Student: The target is an Eco29kI family restriction endonuclease from Cyanobacteriota: MPLEVFQAPPTLRDQLIEFQTRQHCYPLTELEELKEELAGYVGVYLLYYGGEFPLYSAITYTNQNSCCLPIYIGKAENPGKRTGTGTITGGLIGRLREHRNSIRQANNLNVADFHFTVVAMAVDLVAWGESVLIRHFRPVWCSIISGFGIHAPGKGRSLQMRSLWDEIHSGRSFATLLPANPITISNLQPQVTQHCQKLCVHLGCPCLGGDNKI

The starting minibinder is: MRRRRRRRRRRFPFPMTERMLRNFVKALKYLPKKQFLKTIKNLKKRHKEYMPHNPSLLKLIEKYEKEFE

This is the structural model for those sequences.
């Protein structure tokens, strides 16, 4: 006999999605102004793009009025810590700083083109909440252009190809030592544009190509 | 500090640039042409609002509008 699978009620998922729409969207350039506020919380963060990189033009179009379609979603399951020097490290602020540094290193991205939201949650819900929001938004950096969340590799990974993210957004030093990825922006651009258009129809945001049926 | 704080809309501060408009127009080629006349008209309106003295961008928009029809 097949196993019964426990399913979370759909209303809980819908409540989380609605709750995230109420969160204030901050410029990523303002991250350090929020360090004290973020230190006591765990949860999910969402990054939004609104710049001029052609591959992401459908994302920029969708975000023209509000932070609507995130480019990346991640989590922090531990709160931030105050160090012996009095600075705050780890947690939400630490994860967002790492991502800001990756964006800063990229030769074709600008930190000023990004915003973020935070969805504070009970610690037991954080992994579930990230999964719900990633499935809902299907962010391009989570689904199509992978590798943003990877830090310098540990031992035994020297023969791996450069991630798609590092191929497209060159600048992170650990990735320059890896073999090139043969994928090109022109190969990805139809896929990214069509992906964003399909999602946007369900989000109630401005859609490149129209906000009705495909 | 009451409910008025919650009525503040989440907005992406979004200065529209010429490069953004060019990117939007060019990205339409990656989508089915028949369904996007509304987007072309919106981009034409935005060009007039943001870049009224850029005839080369207007020409590009009108080229795509013509090809869409």
């Amino acid at each position: 006999m097949p196993l019964e699978v426990f399913q979370a009620p759909p209303t809980l998922r819908d409540q989380l999605i609605e709750f995230q729409t109420r969160q204030h969207c901050y410029p990523l350039t303002e991250l350090e102004e929020l360090k004290e506020e973020l230190a006591g919380y765990v949860g999910v963060y969402l990054l939004y793009y609104g710049g001029e990189f052609p591959l992401y033009s459908a994302i920029t179009y969708t975000n023209q009025n509000s932070c609507c379609l995130p480019i990346y979603i991640g989590k922090a399951e531990n709160p931030g810590k105050r160090t012996g020097t009095g600075t705050i490290t780890g947690g939400l602020i630490g994860r967002l700083r790492e991502h800001r540094n990756s964006i800063r290193q990229a030769n074709n991205l600008n930190v000023a083109d990004f915003h973020f939201t935070v969805v504070a949650m009970a610690v037991d819900l954080v992994a579930w909440g990230e999964s719900v929001l990633i499935r809902h938004f299907r962010p391009v950096w989570c689904s199509i252009i992978s590798g943003f969340g990877i830090h310098a590799p540990g031992k035994g990974r020297s023969l791996q190809m450069r991630s798609l993210w590092d191929e497209i957004h060159s600048g992170r030093s650990f990735a320059t030592l890896l073999p090139a990825n043969p994928i090109t922006i022109s190969n990805l651009q139809p896929q990214v544009t069509q992906h964003c258009q399909k999602l946007c129809v369900h989000l109630g945001c401005p859609c490149l190509g129209g906000d009705n049926k495909i | 500090m009451r409910r008025r704080r919650r009525r503040r809309r989440r907005r992406f501060p979004f200065p529209m640039t010429e490069r953004m408009l060019r990117n939007f127009v060019k990205a339409l080629k990656y989508l089915p042409k028949k369904q996007f006349l509304k987007t072309i008209k919106n981009l034409k309106k935005r060009h007039k609002e943001y870049m009224p003295h850029n005839p080369s961008l207007l020409k590009l928009i009108e080229k795509y509008e013509k090809e869409f029809e």

Where do they meet?

Tutor: The binder's loop around Phe12 lies against the target's Cys67 and His115. Its first helix runs past target Glu52, Thr60 and Tyr61 toward Thr193 and Leu208, and its second also reaches Tyr61. Every structure and outcome here is a computer prediction, not a measurement.

Student: Is binding predicted to get worse or better with F12A/F24L?

Tutor: Much worse, most likely. Phe12 rests against target Tyr48, Cys67 and His115, whereas little alanine holds nothing steadily. In the first helix, Leu24 trades target Thr60 for Leu208, and the binder shifts. Either change could be responsible.

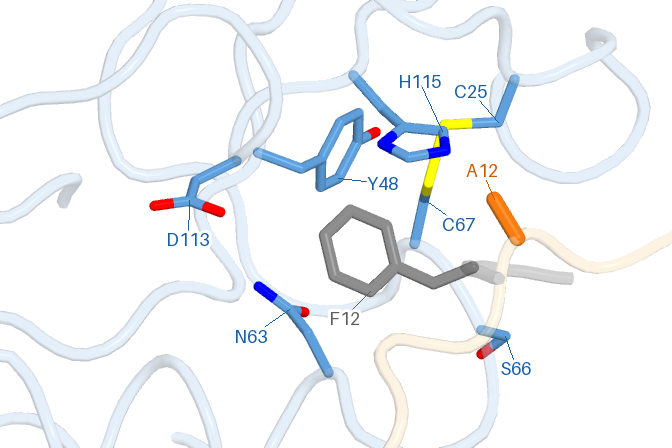
F12A near Tyr48, Cys67 and His115, with the old side chain gray, the new one orange and target residues blue. Here and below, any dashes link polar atoms that lie close in one sampled model; the text goes by what most predictions agree on, which may be fewer bonds.

Student: Suppose R4Y/P13L/A27I were present. Would this be a poorer binder?

Tutor: No, a better one by prediction, and it becomes the running best. Pro13 touches only target His115; Leu13 adds Asn65, Ser66 and Cys67. Unlike proline, leucine has a backbone NH, which may help: in the shifted pose, both Leu13 and Phe14 form backbone hydrogen bonds with target Gln64. Ile27 settles against target Thr193 and Leu208, which alanine only grazes, while Tyr4 hardly reaches the target.

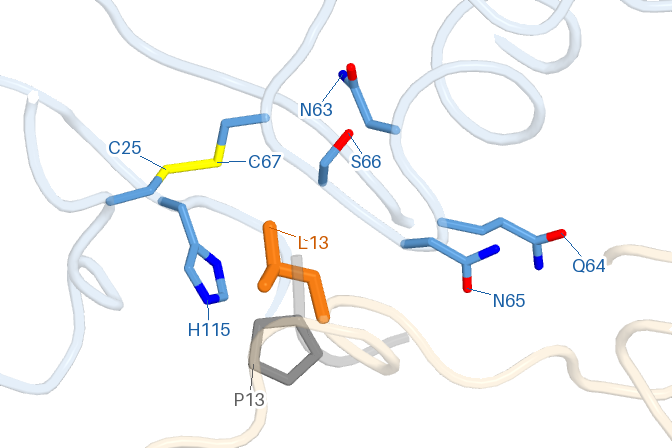
P13L beside target Gln64, Asn65, Cys67 and His115.

Student: Does F12P/Q35N show enhanced predicted affinity over the running best?

Tutor: Yes, enhanced, so both changes stay. Loop position 12 now merely brushes target Gln64 and Asn65, as phenylalanine or proline, and Asn35 loses a faint touch on target Gly209. The contacts don't explain the gain; perhaps proline stiffens the loop.

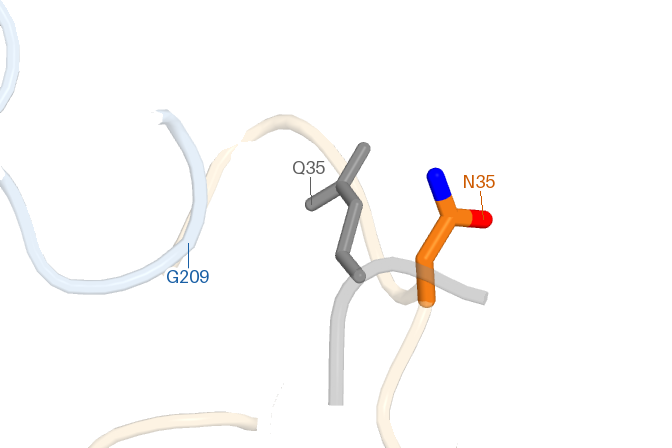
Q35N near target Gly209.

Student: In which direction does R5Y/F24M push predicted binding?

Tutor: Upward, and both are carried forward. Tyr5, like the arginine before it, has no lasting contact. Met24 keeps target Thr60 and Tyr61 but gives up Ser57, Gln64 and Leu208. Meanwhile the binder's Met16 reaches target Gln64, and its Lys45 reaches Ile214. Flexible methionine may let its neighbours seat better.

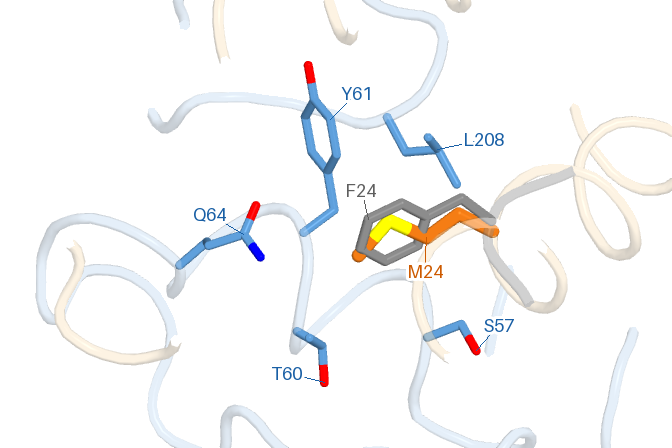
F24M beside target Ser57, Thr60 and Tyr61.

Student: Does M20R/K45H/Y50F weaken binding in the model?

Tutor: Yes, it does. Met20, in the first helix, lies on target Gly51, Glu52 and Thr60. Arg20 gains a salt bridge to target Asp113 and a hydrogen bond to Gly50, but the pose moves. In the second helix, His45 lets go of target Ile214, and Phe50 of Asn65. The new polar bonds apparently don't repay those losses.

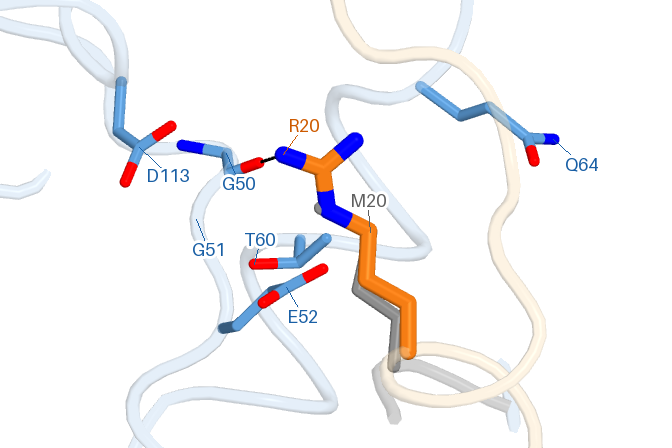
M20R among target Gly50, Glu52, Thr60 and Asp113.

Student: Does R11K/M20K give better predicted affinity than the running best?

Tutor: No, far poorer, with no reliable placement on the target. Arg11 has no steady contact to lose, so I suspect the charge replacing Met20.

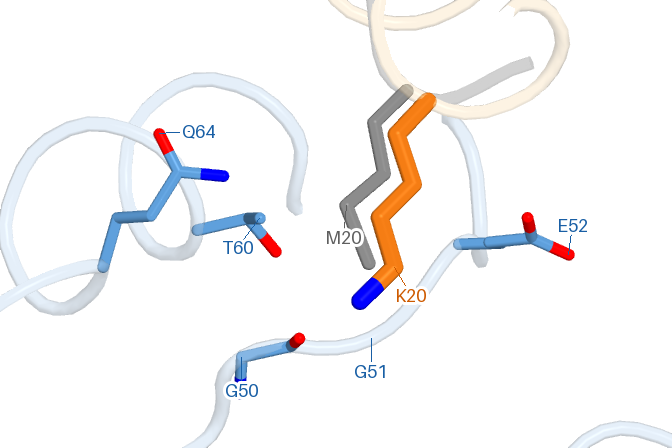
M20K overlaid on the earlier pose, near target Gly51, Glu52 and Thr60.

Student: Is M20K/T39I expected to bind worse or better?

Tutor: Much worse, most likely. Lys20 keeps methionine's partners and hydrogen-bonds to target Gly50, while Ile39, in the second helix, adds target Tyr61 to Leu208. Yet the binder's Phe14 and Met16 stop packing against target Gln64. Partly burying a charge at 20 may be costly, though no candidate tests that alone.

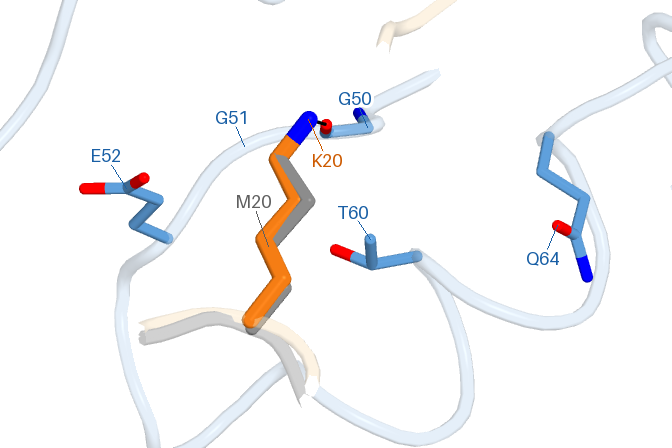
M20K beside target Gly50, Glu52 and Thr60.

Student: With K26A/N35L, would the binder be expected to do worse?

Tutor: Yes, far worse, and no dependable pose emerges. In the running best, Lys26 has no steady partner and Asn35 only skims target Gly209, so the contacts leave this unexplained.

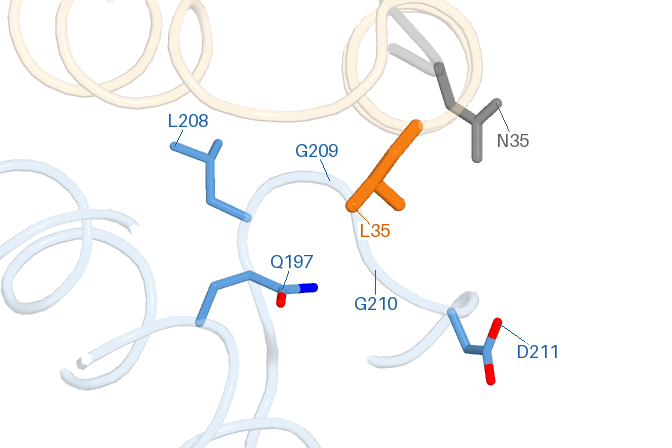
N35L overlaid on the earlier pose, near target Leu208 and Gly209.

Student: Does R19K/N42D/L43M enhance predicted affinity?

Tutor: No, it is comparable, and the running best stands. Lys19 keeps arginine's charge and its contact with target Glu52, and Met43 lies on target Tyr61 as leucine does. Asp42 sheds only glancing contacts. The binder's Lys45 and Arg46 stop packing on target Ile214, with little apparent net cost.

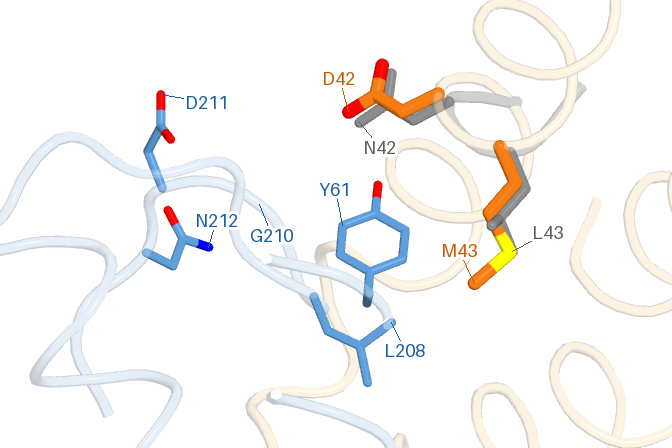
N42D/L43M near target Tyr61, Asp211 and Asn212.

Student: Which way does P12H/L13I/M24K move predicted binding?

Tutor: Sharply downward, leaving no trustworthy pose. Histidine removes proline's constraint, isoleucine branches right beside the backbone that bonds to target Gln64, and lysine brings charge where Met24 meets target Thr60 and Tyr61. Any of these could hurt.

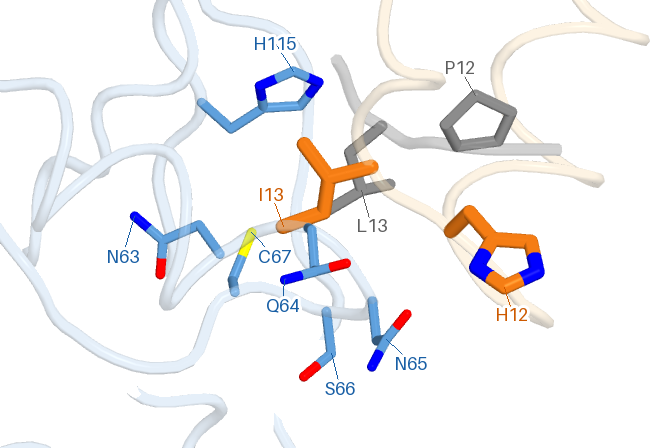
P12H/L13I near target Gln64, Asn65 and His115.

Student: Does N35L/T39I weaken the modelled binding?

Tutor: Yes, it does. Leu35 reaches target Asn212, but position 39 moves from target Leu208 to Gly209. The binder's Leu31 also leaves Leu208, and packing on target Ile214 is lost. The added bulk may displace better hydrophobic contacts.

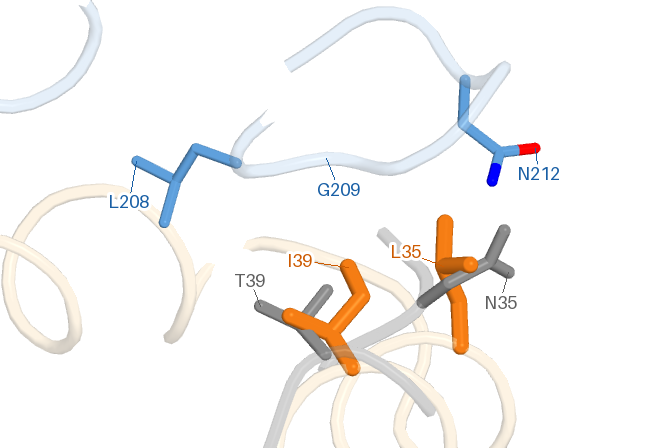
N35L/T39I near target Leu208, Gly209 and Asn212.

Student: Is L13F/M24L/K45R predicted to have better affinity than the running best?

Tutor: No, far poorer. Phe13 keeps the backbone bond to target Gln64 but swaps Ser66 for Asn63. Leu24 again leaves target Thr60 while reaching Leu208, and Arg45 loses target Ile214. Both candidates with Leu24 fare badly, which casts suspicion on it without isolating it.

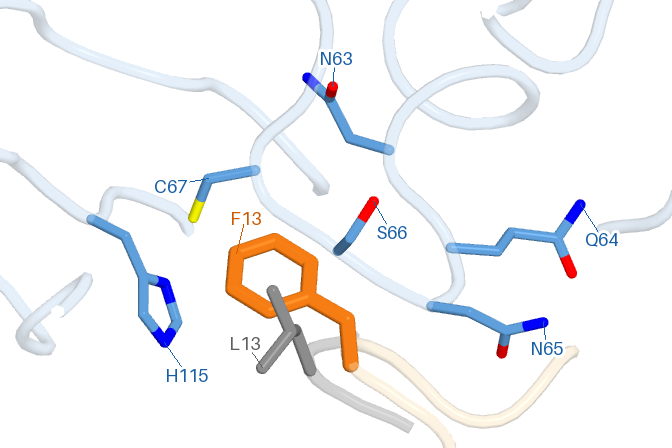
L13F beside target Asn63, Gln64, Cys67 and His115.

Student: Does predicted binding get worse or better with R19K/K38R?

Tutor: Worse, most likely. Lys19 still meets target Glu52, and Arg38 reaches target Asp211, where lysine only skims nearby residues. However, the binder's Phe14 loses its backbone bond to target Gln64. Since R19K appears tolerated earlier, K38R is the likelier cause.

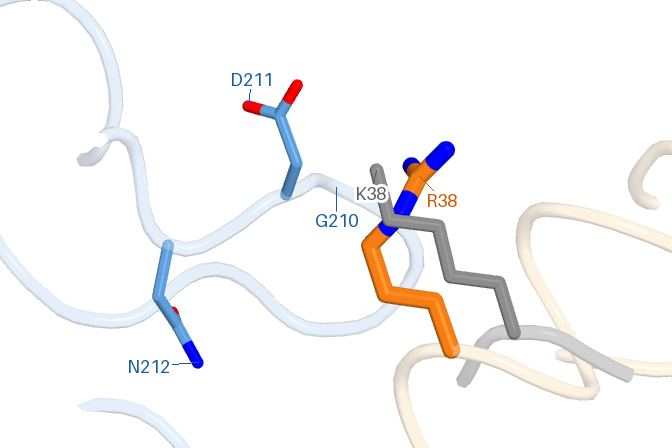
K38R near target Gly210, Asp211 and Asn212.

Student: Suppose we had F14I/E49L. Would the model see a poorer binder?

Tutor: Yes, a poorer one. Ile14 keeps the backbone bond to target Gln64 but loses the ring's contacts with target Tyr49, Asp113, Phe114 and His115. Leu49, in the second helix, drops glutamate's contact with target Ile214, and the pose shifts. Isoleucine is probably too small to span that patch.

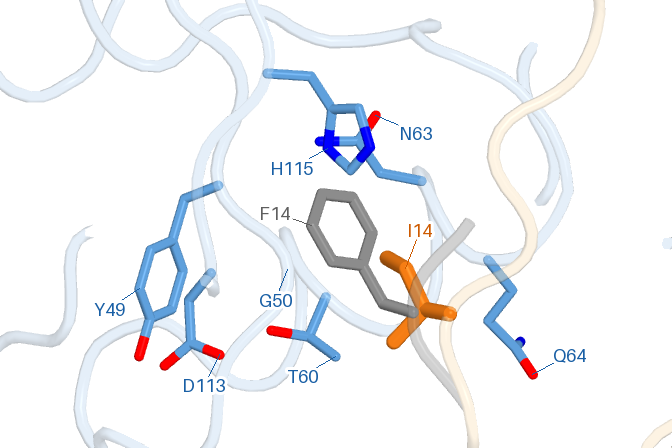
F14I among target Tyr49, Gln64, Asp113 and His115.

Student: Does L13E/N42T show enhanced affinity in the predictions?

Tutor: No, greatly diminished. Glu13 only grazes the target residues that leucine covers, the binder shifts, and both backbone bonds to target Gln64 vanish. Position 42 is marginal as asparagine or threonine, so the likelier problem is a carboxylate against target Cys67 and His115.

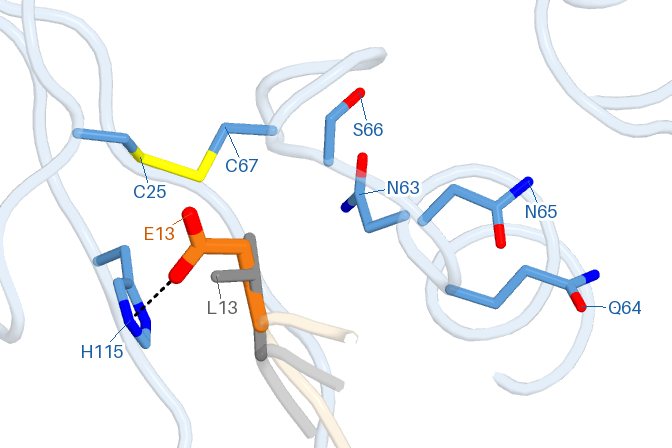
L13E near target Gln64, Cys67 and His115.

Student: Which design is best overall?

Tutor: The one carrying R4Y/R5Y/F12P/P13L/F24M/A27I/Q35N, predicted to bind far better than the start: MRRYYRRRRRRPLFPMTERMLRNMVKILKYLPKKNFLKTIKNLKKRHKEYMPHNPSLLKLIEKYEKEFE

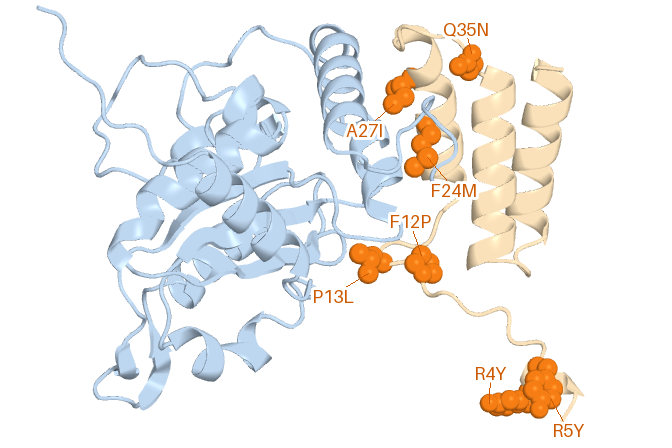
The final complex, with the target pale blue, the binder pale orange and side chains that differ from the start as orange spheres.

Student: What does this target want from a binder?

Tutor: The predictions favor a loop whose backbone pairs with target Gln64, with leucine at 13 over Cys67 and His115 and an aromatic ring at 14 spanning Tyr49 to Phe114. Along the first helix, they favor methionines at 20 and 24 against target Thr60, and isoleucine at 27 between Thr193 and Leu208. Binder Thr17 and Asn23 hydrogen-bond to target Glu52, and Arg46 to Tyr61 and Gln64, though those three are never varied.

The predictions argue against charge at 13, 20 or 24, leucine at 24, and bulkier hydrophobic residues at 35 and 39. Because the changes come in groups, these preferences are inferences, but new contacts repeatedly fail to pay when established ones slip.